# Fitting a minibinder to a Brevundimonas DUF6950 protein

The binder covers a patch of the Brevundimonas DUF6950 domain-containing protein where a helix lies beside strands and loops. This surface mixes hydrophobic side chains with polar and charged ones, so a partner has to match both its shape and its chemistry.

The target sequence, possibly a single domain of the protein: MQELELRVAAASATFDRFNGQPFVLGKTDCARLVAFHLKQIGFKPSLLKGGAYSTPVGARRALMRMGVTSLSEIMDRHFPRWDAPAEARTGDVCCVRGEGDMGDAMQVVLHRNQVLGFMDGVCGELVNQEHRIAWRVI

The starting minibinder, 74 residues long: NEEVRRALRAINAFLRENIEEGIKVSDSVYAAIGRGRIRSLARAFPGNSPEAREGRRESFAEFLLIVNKADELQ

All structures and binding outcomes here come from computation, not measurement.

The binder's third helix runs along target residues Leu4 to Asp16, while its second helix reaches target Phe15, Arg112 and Glu125. Each variant substitutes binder residues in the current lead, the best design so far, and is compared with it.

## 1. p.Leu64Ile and p.Glu72Ile

In the third helix, Leu64 rests against target Val8 and His111, and Glu72 grazes target Leu4. The pair is predicted to be strongly deleterious, and no reliable binding pose emerges. Isoleucine branches close to the backbone and may fit poorly where leucine sat.

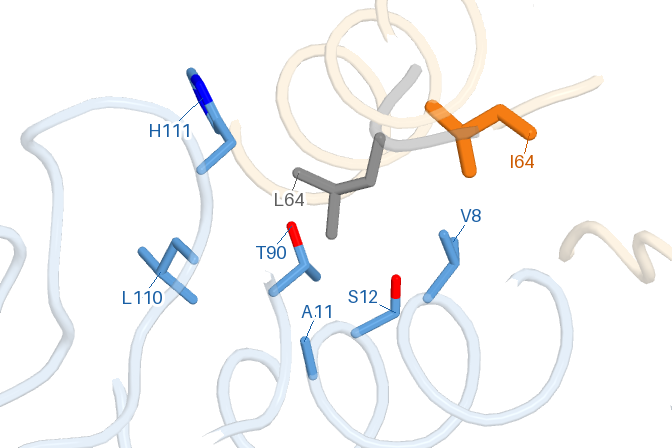
Binder p.Leu64Ile near target Val8 and His111, with the old side chain gray, the new one orange and target residues blue. Each close-up shows one of several predicted models, with close polar atoms joined by dashes; the description keeps to bonds found in a majority of the models.

## 2. p.Arg57Tyr and p.Ala61Leu

Arg57 lies against target Ala13 and Asp16, Ala61 meets target Val8, and both backbones hydrogen-bond to target Ser12. The result is a large predicted loss, with no dependable pose. Backbone bonds require a close approach, which a bulkier residue at 61 could obstruct.

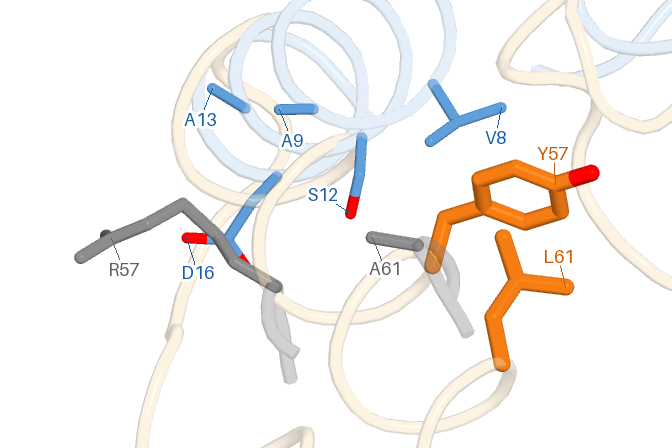
Binder p.Arg57Tyr and p.Ala61Leu overlaid on the earlier pose, near target Val8, Ser12 and Asp16.

## 3. p.Arg53Ser and p.Phe60Asp

Arg53 only brushes target Asp16, whereas Phe60 nestles among target Ser12, Phe15 and Leu110. Predicted binding falls sharply, and the binder's placement becomes uncertain. A likely cause is the cost of burying aspartate's charge in a mostly hydrophobic site.

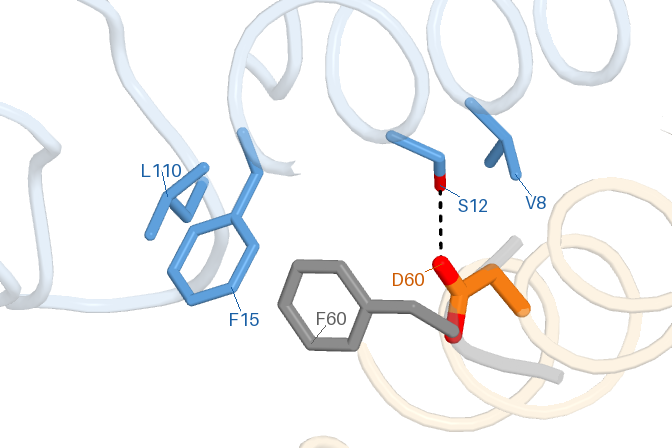
Binder p.Phe60Asp beside target Ser12, Phe15 and Leu110.

## 4. p.Arg35Lys, p.Lys69His and p.Asp71Glu

Arg35, in the second helix, skims target Gln114 and Glu125. In the third, Lys69 grazes target Leu4 and Asp71 forms a salt bridge with target Arg112. Together the substitutions bring a large predicted loss.

Lys35 now leans on target Glu125, His69 has no lasting contact, and Glu71 touches target Arg112 without the salt bridge. Binder Val67 gains packing against target His111, but binder Arg56 loses its packing against Asp16, and Ala61 its bond to Ser12. Glutamate's extra length may misalign an otherwise suitable charge.

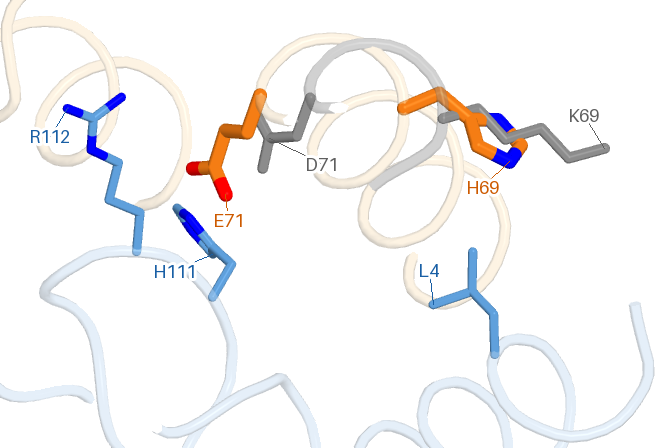
Binder p.Asp71Glu and p.Lys69His with target Leu4, His111 and Arg112.

## 5. p.Arg53Tyr, p.Arg57Lys and p.Asn68Glu

Arg53 brushes target Asp16, and Arg57 contacts target Ser12, Ala13 and Asp16. Further along the helix, Asn68 touches target Leu4 and hydrogen-bonds to Thr90. The variant is predicted to be strongly deleterious and has no clear pose. Glutamate may be too long at 68, or its charge unwelcome.

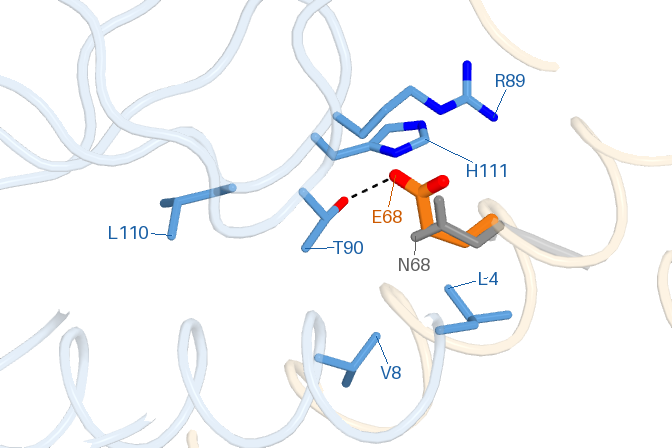
Binder p.Asn68Glu near target Leu4, Thr90 and His111.

## 6. p.Ile19Val and p.Asn68Asp

Ile19, in the first helix, has no persistent target contact, while Asn68 bonds to target Thr90. A large predicted loss follows, leaving the pose unresolved. Aspartate keeps asparagine's size but lacks its hydrogen-bond donor, which suggests the amide matters, although Val19 could also affect the fold.

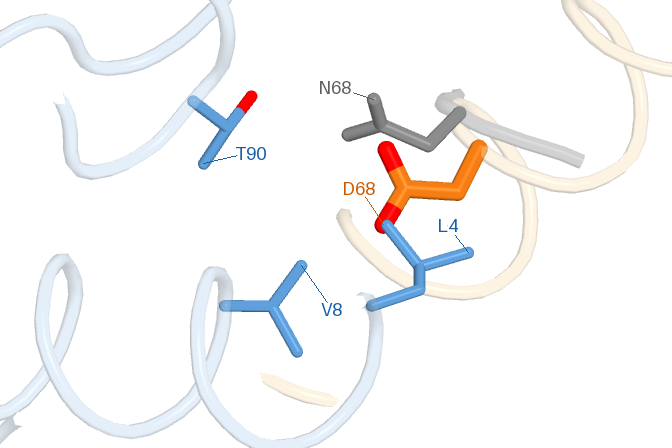
Binder p.Asn68Asp overlaid on the earlier pose, near target Leu4 and Thr90.

## 7. p.Asp27Thr, p.Arg56Met and p.Val67Thr

Asp27 and Arg56 form salt bridges with target Arg112 and Asp16, respectively, and Val67 lightly touches target His111 and Arg112. The combination is predicted to be highly deleterious, with no trustworthy pose. Removing the charges behind those bridges is a plausible cause.

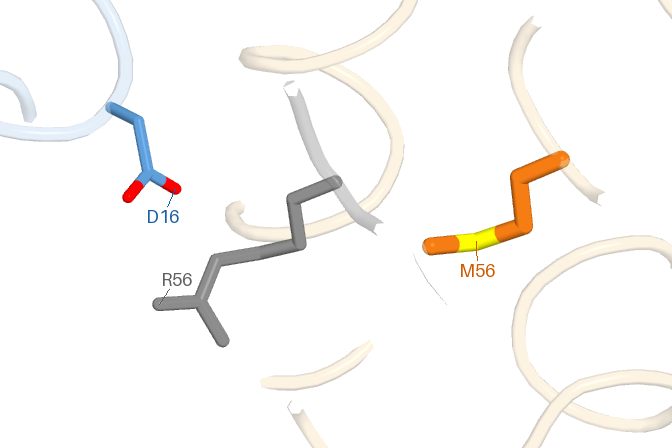
Binder p.Arg56Met overlaid on the earlier pose, beside target Asp16.

## 8. p.Ala31Met, p.Leu64Phe and p.Asn68His

Ala31 grazes target Gln114, Leu64 meets target Val8 and His111, and Asn68 contacts target Leu4 and Thr90. The predicted loss is large, and the binder finds no convincing placement. Every replacement is bigger, so crowding may hold the surfaces apart.

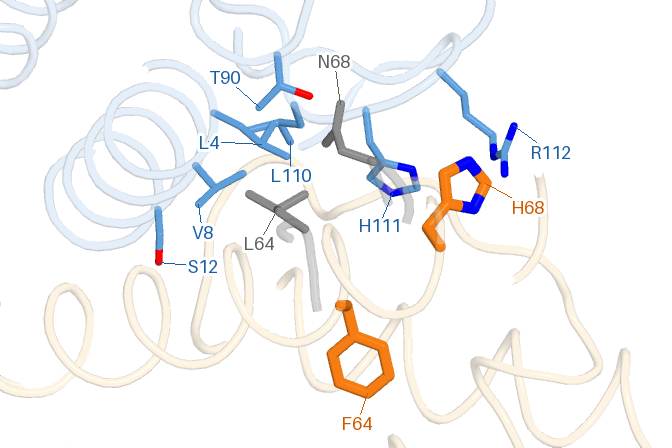
Binder p.Leu64Phe and p.Asn68His overlaid on the earlier pose, near target Val8, Thr90 and His111.

## 9. p.Asp27Glu, p.Arg53Tyr and p.Val67Tyr

Asp27 pairs with target Arg112, Arg53 brushes target Asp16, and Val67 skims target His111 and Arg112. Modelled binding drops steeply, without a reliable pose. Tyrosine may need more room than position 67 offers, and glutamate could distort the salt bridge.

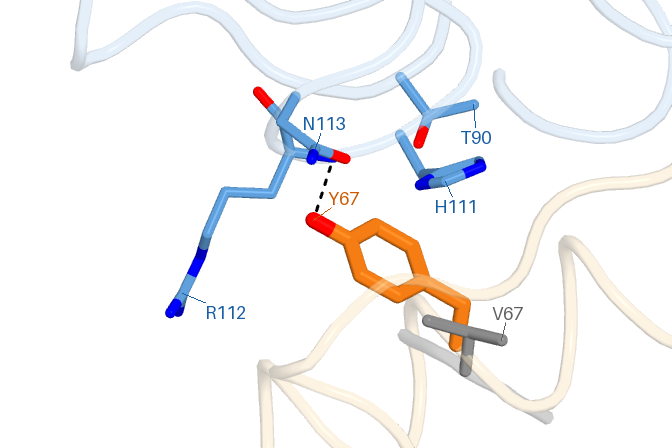
Binder p.Val67Tyr near target His111, Arg112 and Asn113.

## 10. p.Ala31Thr, p.Arg35Val and p.Asn68Gly

Ala31 and Arg35 make glancing contact with target Gln114, Arg35 also skims target Glu125, and Asn68 bonds to target Thr90. This set is predicted to be strongly deleterious, and its pose is uncertain. Glycine removes the bonding side chain, and all the replacements may weaken their helices.

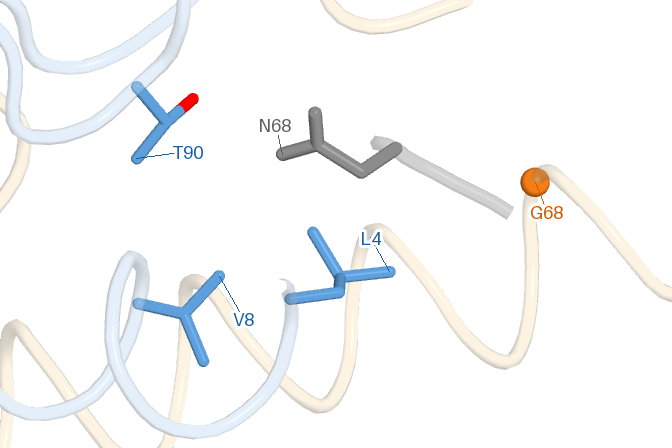
Binder p.Asn68Gly overlaid on the earlier pose, near target Leu4 and Thr90.

## 11. p.Asp27Gln, p.Arg35Tyr and p.Ala61Trp

Asp27 pairs with target Arg112, Arg35 skims target Gln114 and Glu125, and Ala61 sits against target Val8 and Ser12. The outcome is a large predicted loss with no settled pose. Tryptophan probably overfills alanine's space, while neutral glutamate cannot keep the salt bridge.

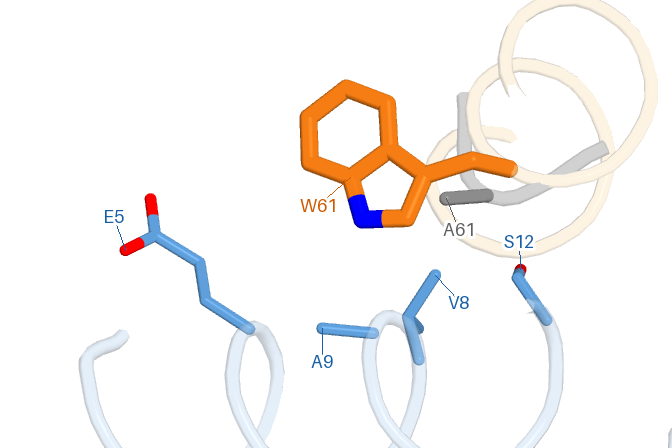
Binder p.Ala61Trp beside target Val8, Ala9 and Ser12.

## 12. p.Leu65Glu and p.Asp71Asn

Leu65 covers target Leu4 and Val8, and Asp71 pairs with target Arg112. Replacing both is predicted to be highly deleterious, and no dependable pose remains. Either mismatch could be responsible: a charge appears against hydrophobic residues, and another disappears beside arginine.

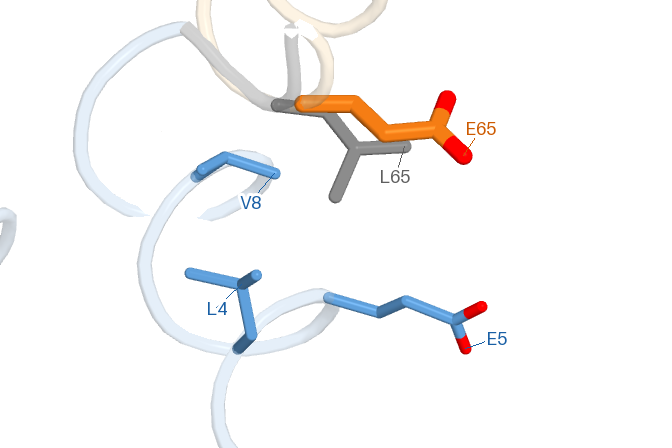
Binder p.Leu65Glu overlaid on the earlier pose, near target Leu4, Glu5 and Val8.

## 13. p.Phe60Ile and p.Asp71Leu

Phe60 contacts target Ser12, Phe15 and Leu110, while Asp71 bridges to target Arg112. Here the predicted loss is again large and the placement unclear. Isoleucine, though hydrophobic, may lack the ring's reach, and leucine offers arginine no opposite charge.

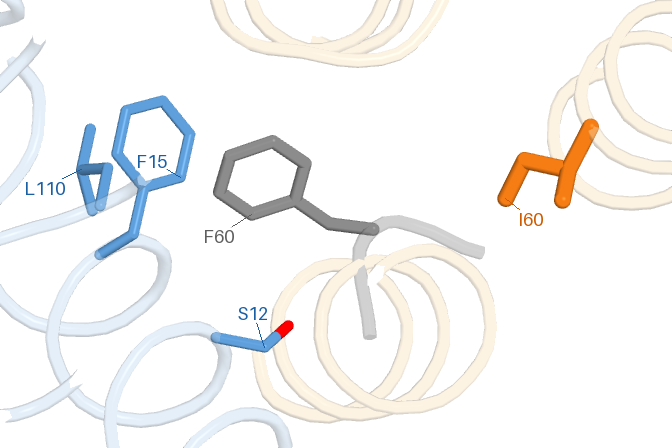
Binder p.Phe60Ile overlaid on the earlier pose, near target Ser12, Phe15 and Leu110.

## 14. p.Asn68Gln and p.Asp71Tyr

Asn68 and Asp71 tie the end of the third helix to target loop residues Thr90 and Arg112. The variant is predicted to be strongly deleterious, with no reliable pose. Glutamine may carry the amide too far out, while tyrosine gives up the salt bridge.

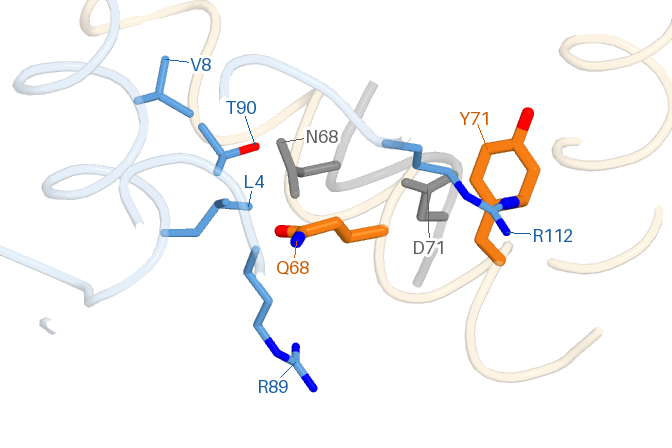
Binder p.Asn68Gln and p.Asp71Tyr with target Leu4, Thr90 and Arg112.

## 15. p.Ala61Tyr, p.Leu64Met and p.Val67Glu

Ala61 meets target Val8 and Ser12, Leu64 rests on target Val8 and His111, and Val67 skims target His111 and Arg112. These substitutions produce a large predicted loss, and the binder shifts position.

Tyr61 now touches target Leu4 and Val8, and Met64 reaches target Leu4, Arg7 and Thr90. Glu67 lies against target Arg112 and hydrogen-bonds to its backbone. Binder Ser40, Leu41 and Ala42 gain hydrogen bonds to target Glu125, but binder Ile38 loses its packing against Phe15 and Glu125, as does Arg56 against Asp16. Tyrosine's bulk may force the move, and the new contacts apparently fail to compensate.

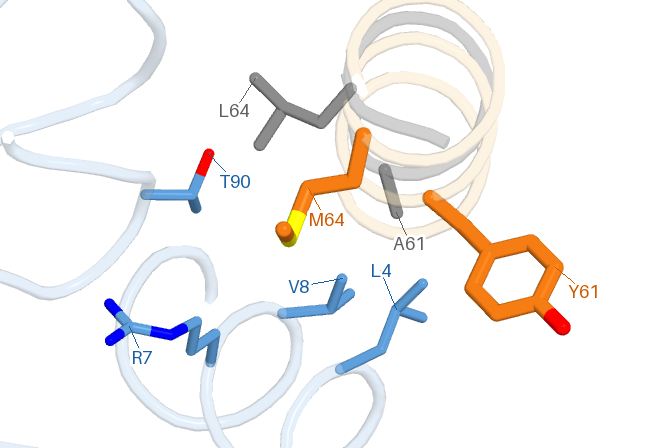
Binder p.Leu64Met and p.Ala61Tyr near target Leu4, Arg7, Val8 and Thr90, with the old binder overlaid on the new pose.

## 16. p.Tyr30Leu, p.Pro50Glu and p.Val67Ala

Tyr30, in the second helix, leans on target Arg112. In the third, Pro50 has no lasting target contact and Val67 skims target His111 and Arg112. The combination is predicted to be beneficial and replaces the starting design as the current lead.

Ala67 settles against target His111, which Leu30 grazes, while Glu50 stays out of steady contact. Binder Asp71 gains a hydrogen bond to that histidine as binder Phe63 and Leu64 lose their packing against it. Alanine may allow a closer fit, and replacing proline may steady the helix, but the individual effects cannot be separated.

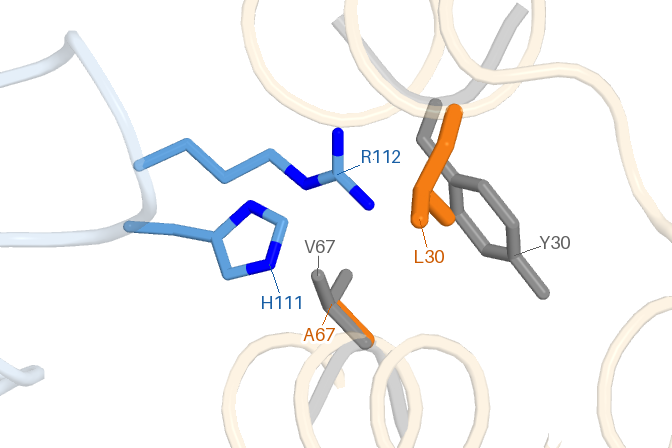
Binder p.Val67Ala and p.Tyr30Leu beside target His111 and Arg112.

## 17. p.Asp27Gln and p.Leu64Asp

In the current lead, Asp27 lies against target Arg112 and forms a salt bridge with it, while Leu64 covers target Val8. The pair gives a large predicted loss and no convincing pose. Both the missing charge at 27 and the new charge against valine are likely liabilities.

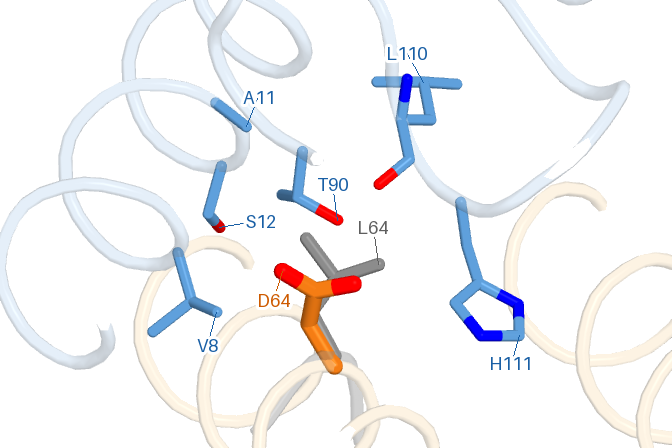
Binder p.Leu64Asp overlaid on the earlier pose, near target Val8, Leu110 and His111.

## 18. p.Arg35Lys, p.Ile38Val and p.Arg56Ala

Arg35 skims target Gln114 and Glu125, Ile38 contacts target Phe15 and Glu125, and Arg56 pairs with target Asp16. The set is predicted to be strongly deleterious, leaving the pose unresolved. Alanine cannot form the salt bridge, and valine may fall short of the target's aromatic ring.

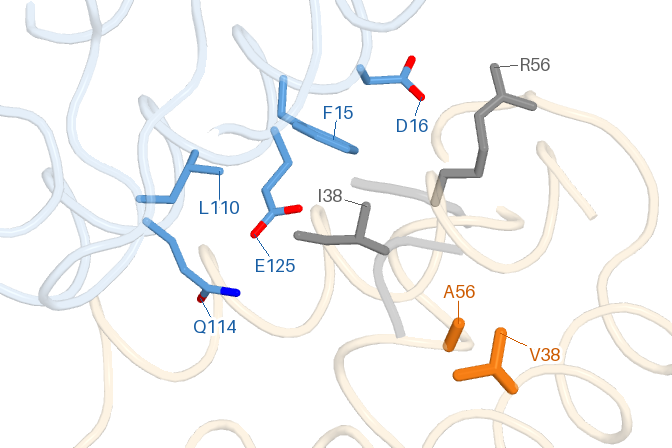
Binder p.Ile38Val and p.Arg56Ala overlaid on the earlier pose, near target Phe15, Asp16 and Glu125.

## 19. p.Val29Thr and p.Arg37Phe

Val29 and Arg37 both sit in the second helix without persistent target contacts. Their replacement brings a large predicted gain, and this variant becomes the current lead.

Neither new side chain steadily touches the target. Elsewhere, the backbone of binder Val25 gains a hydrogen bond to target Arg112, binder Leu30 settles against the same arginine, and binder Asp27 meets target Asn113. Binder Ile38 loses its packing against target Glu125. The substitutions may adjust how the second helix sits, but their own contacts do not explain the gain.

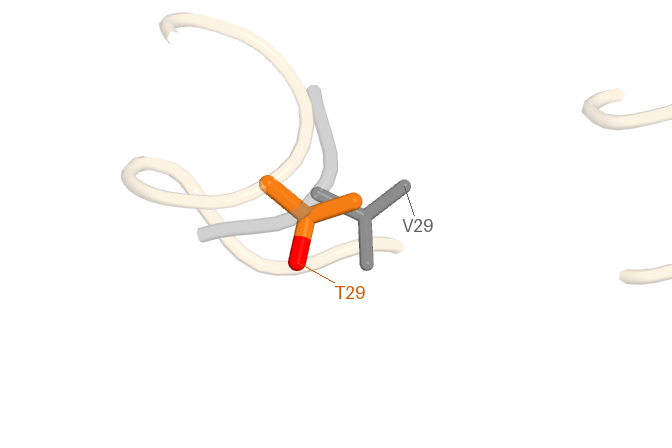
Binder p.Val29Thr, with the old binder overlaid on the new pose and no target residue near enough to draw.

## The final design

Variant 19 is the best overall, with a confidently modelled interface and a large predicted gain over the start. It carries p.Val29Thr, p.Tyr30Leu, p.Arg37Phe, p.Pro50Glu and p.Val67Ala.

Its sequence: NEEVRRALRAINAFLRENIEEGIKVSDSTLAAIGRGFIRSLARAFPGNSEEAREGRRESFAEFLLIANKADELQ

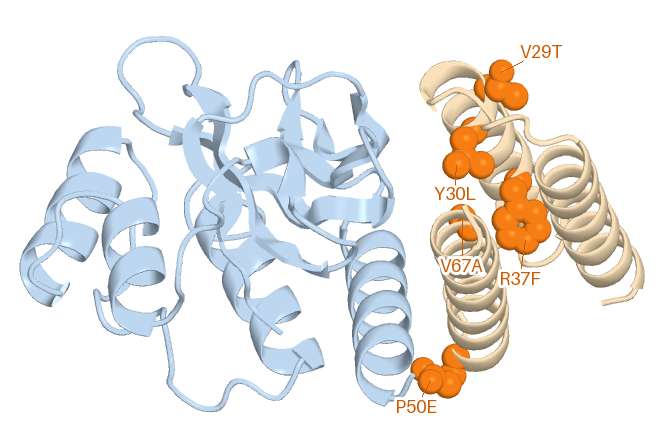
The final complex, with the target pale blue, the binder pale orange and side chains that differ from the start as orange spheres.

## What this target wants from a binder

The predictions favor a hydrophobic face on the binder's third helix: aromatic Phe60 against target Phe15 and Leu110, small Ala61 close to target Val8 and Ser12, and Leu64 and Leu65 over target Leu4, Val8 and Leu110. Binder Ile38 adds cover for target Phe15.

Around that face, they favor matched polar partners. Binder Asp27 and Asp71 pair with target Arg112, binder Arg56 with target Asp16, and binder Arg35 with target Glu125. Binder Arg57 lies along the target helix, and the short amide of binder Asn68 bonds to target Thr90 and His111.

The predicted gains come with changes at the interface's edge or outside it, including alanine at 67, leucine at 30, and threonine at 29 paired with phenylalanine at 37. Since every variant combines substitutions, each single-position preference remains an inference. With that limit, the predictions argue against bulk at 61 or 67, charge at 60, 64 or 65, replacing Asn68, and removing the salt bridges to target Asp16 and Arg112.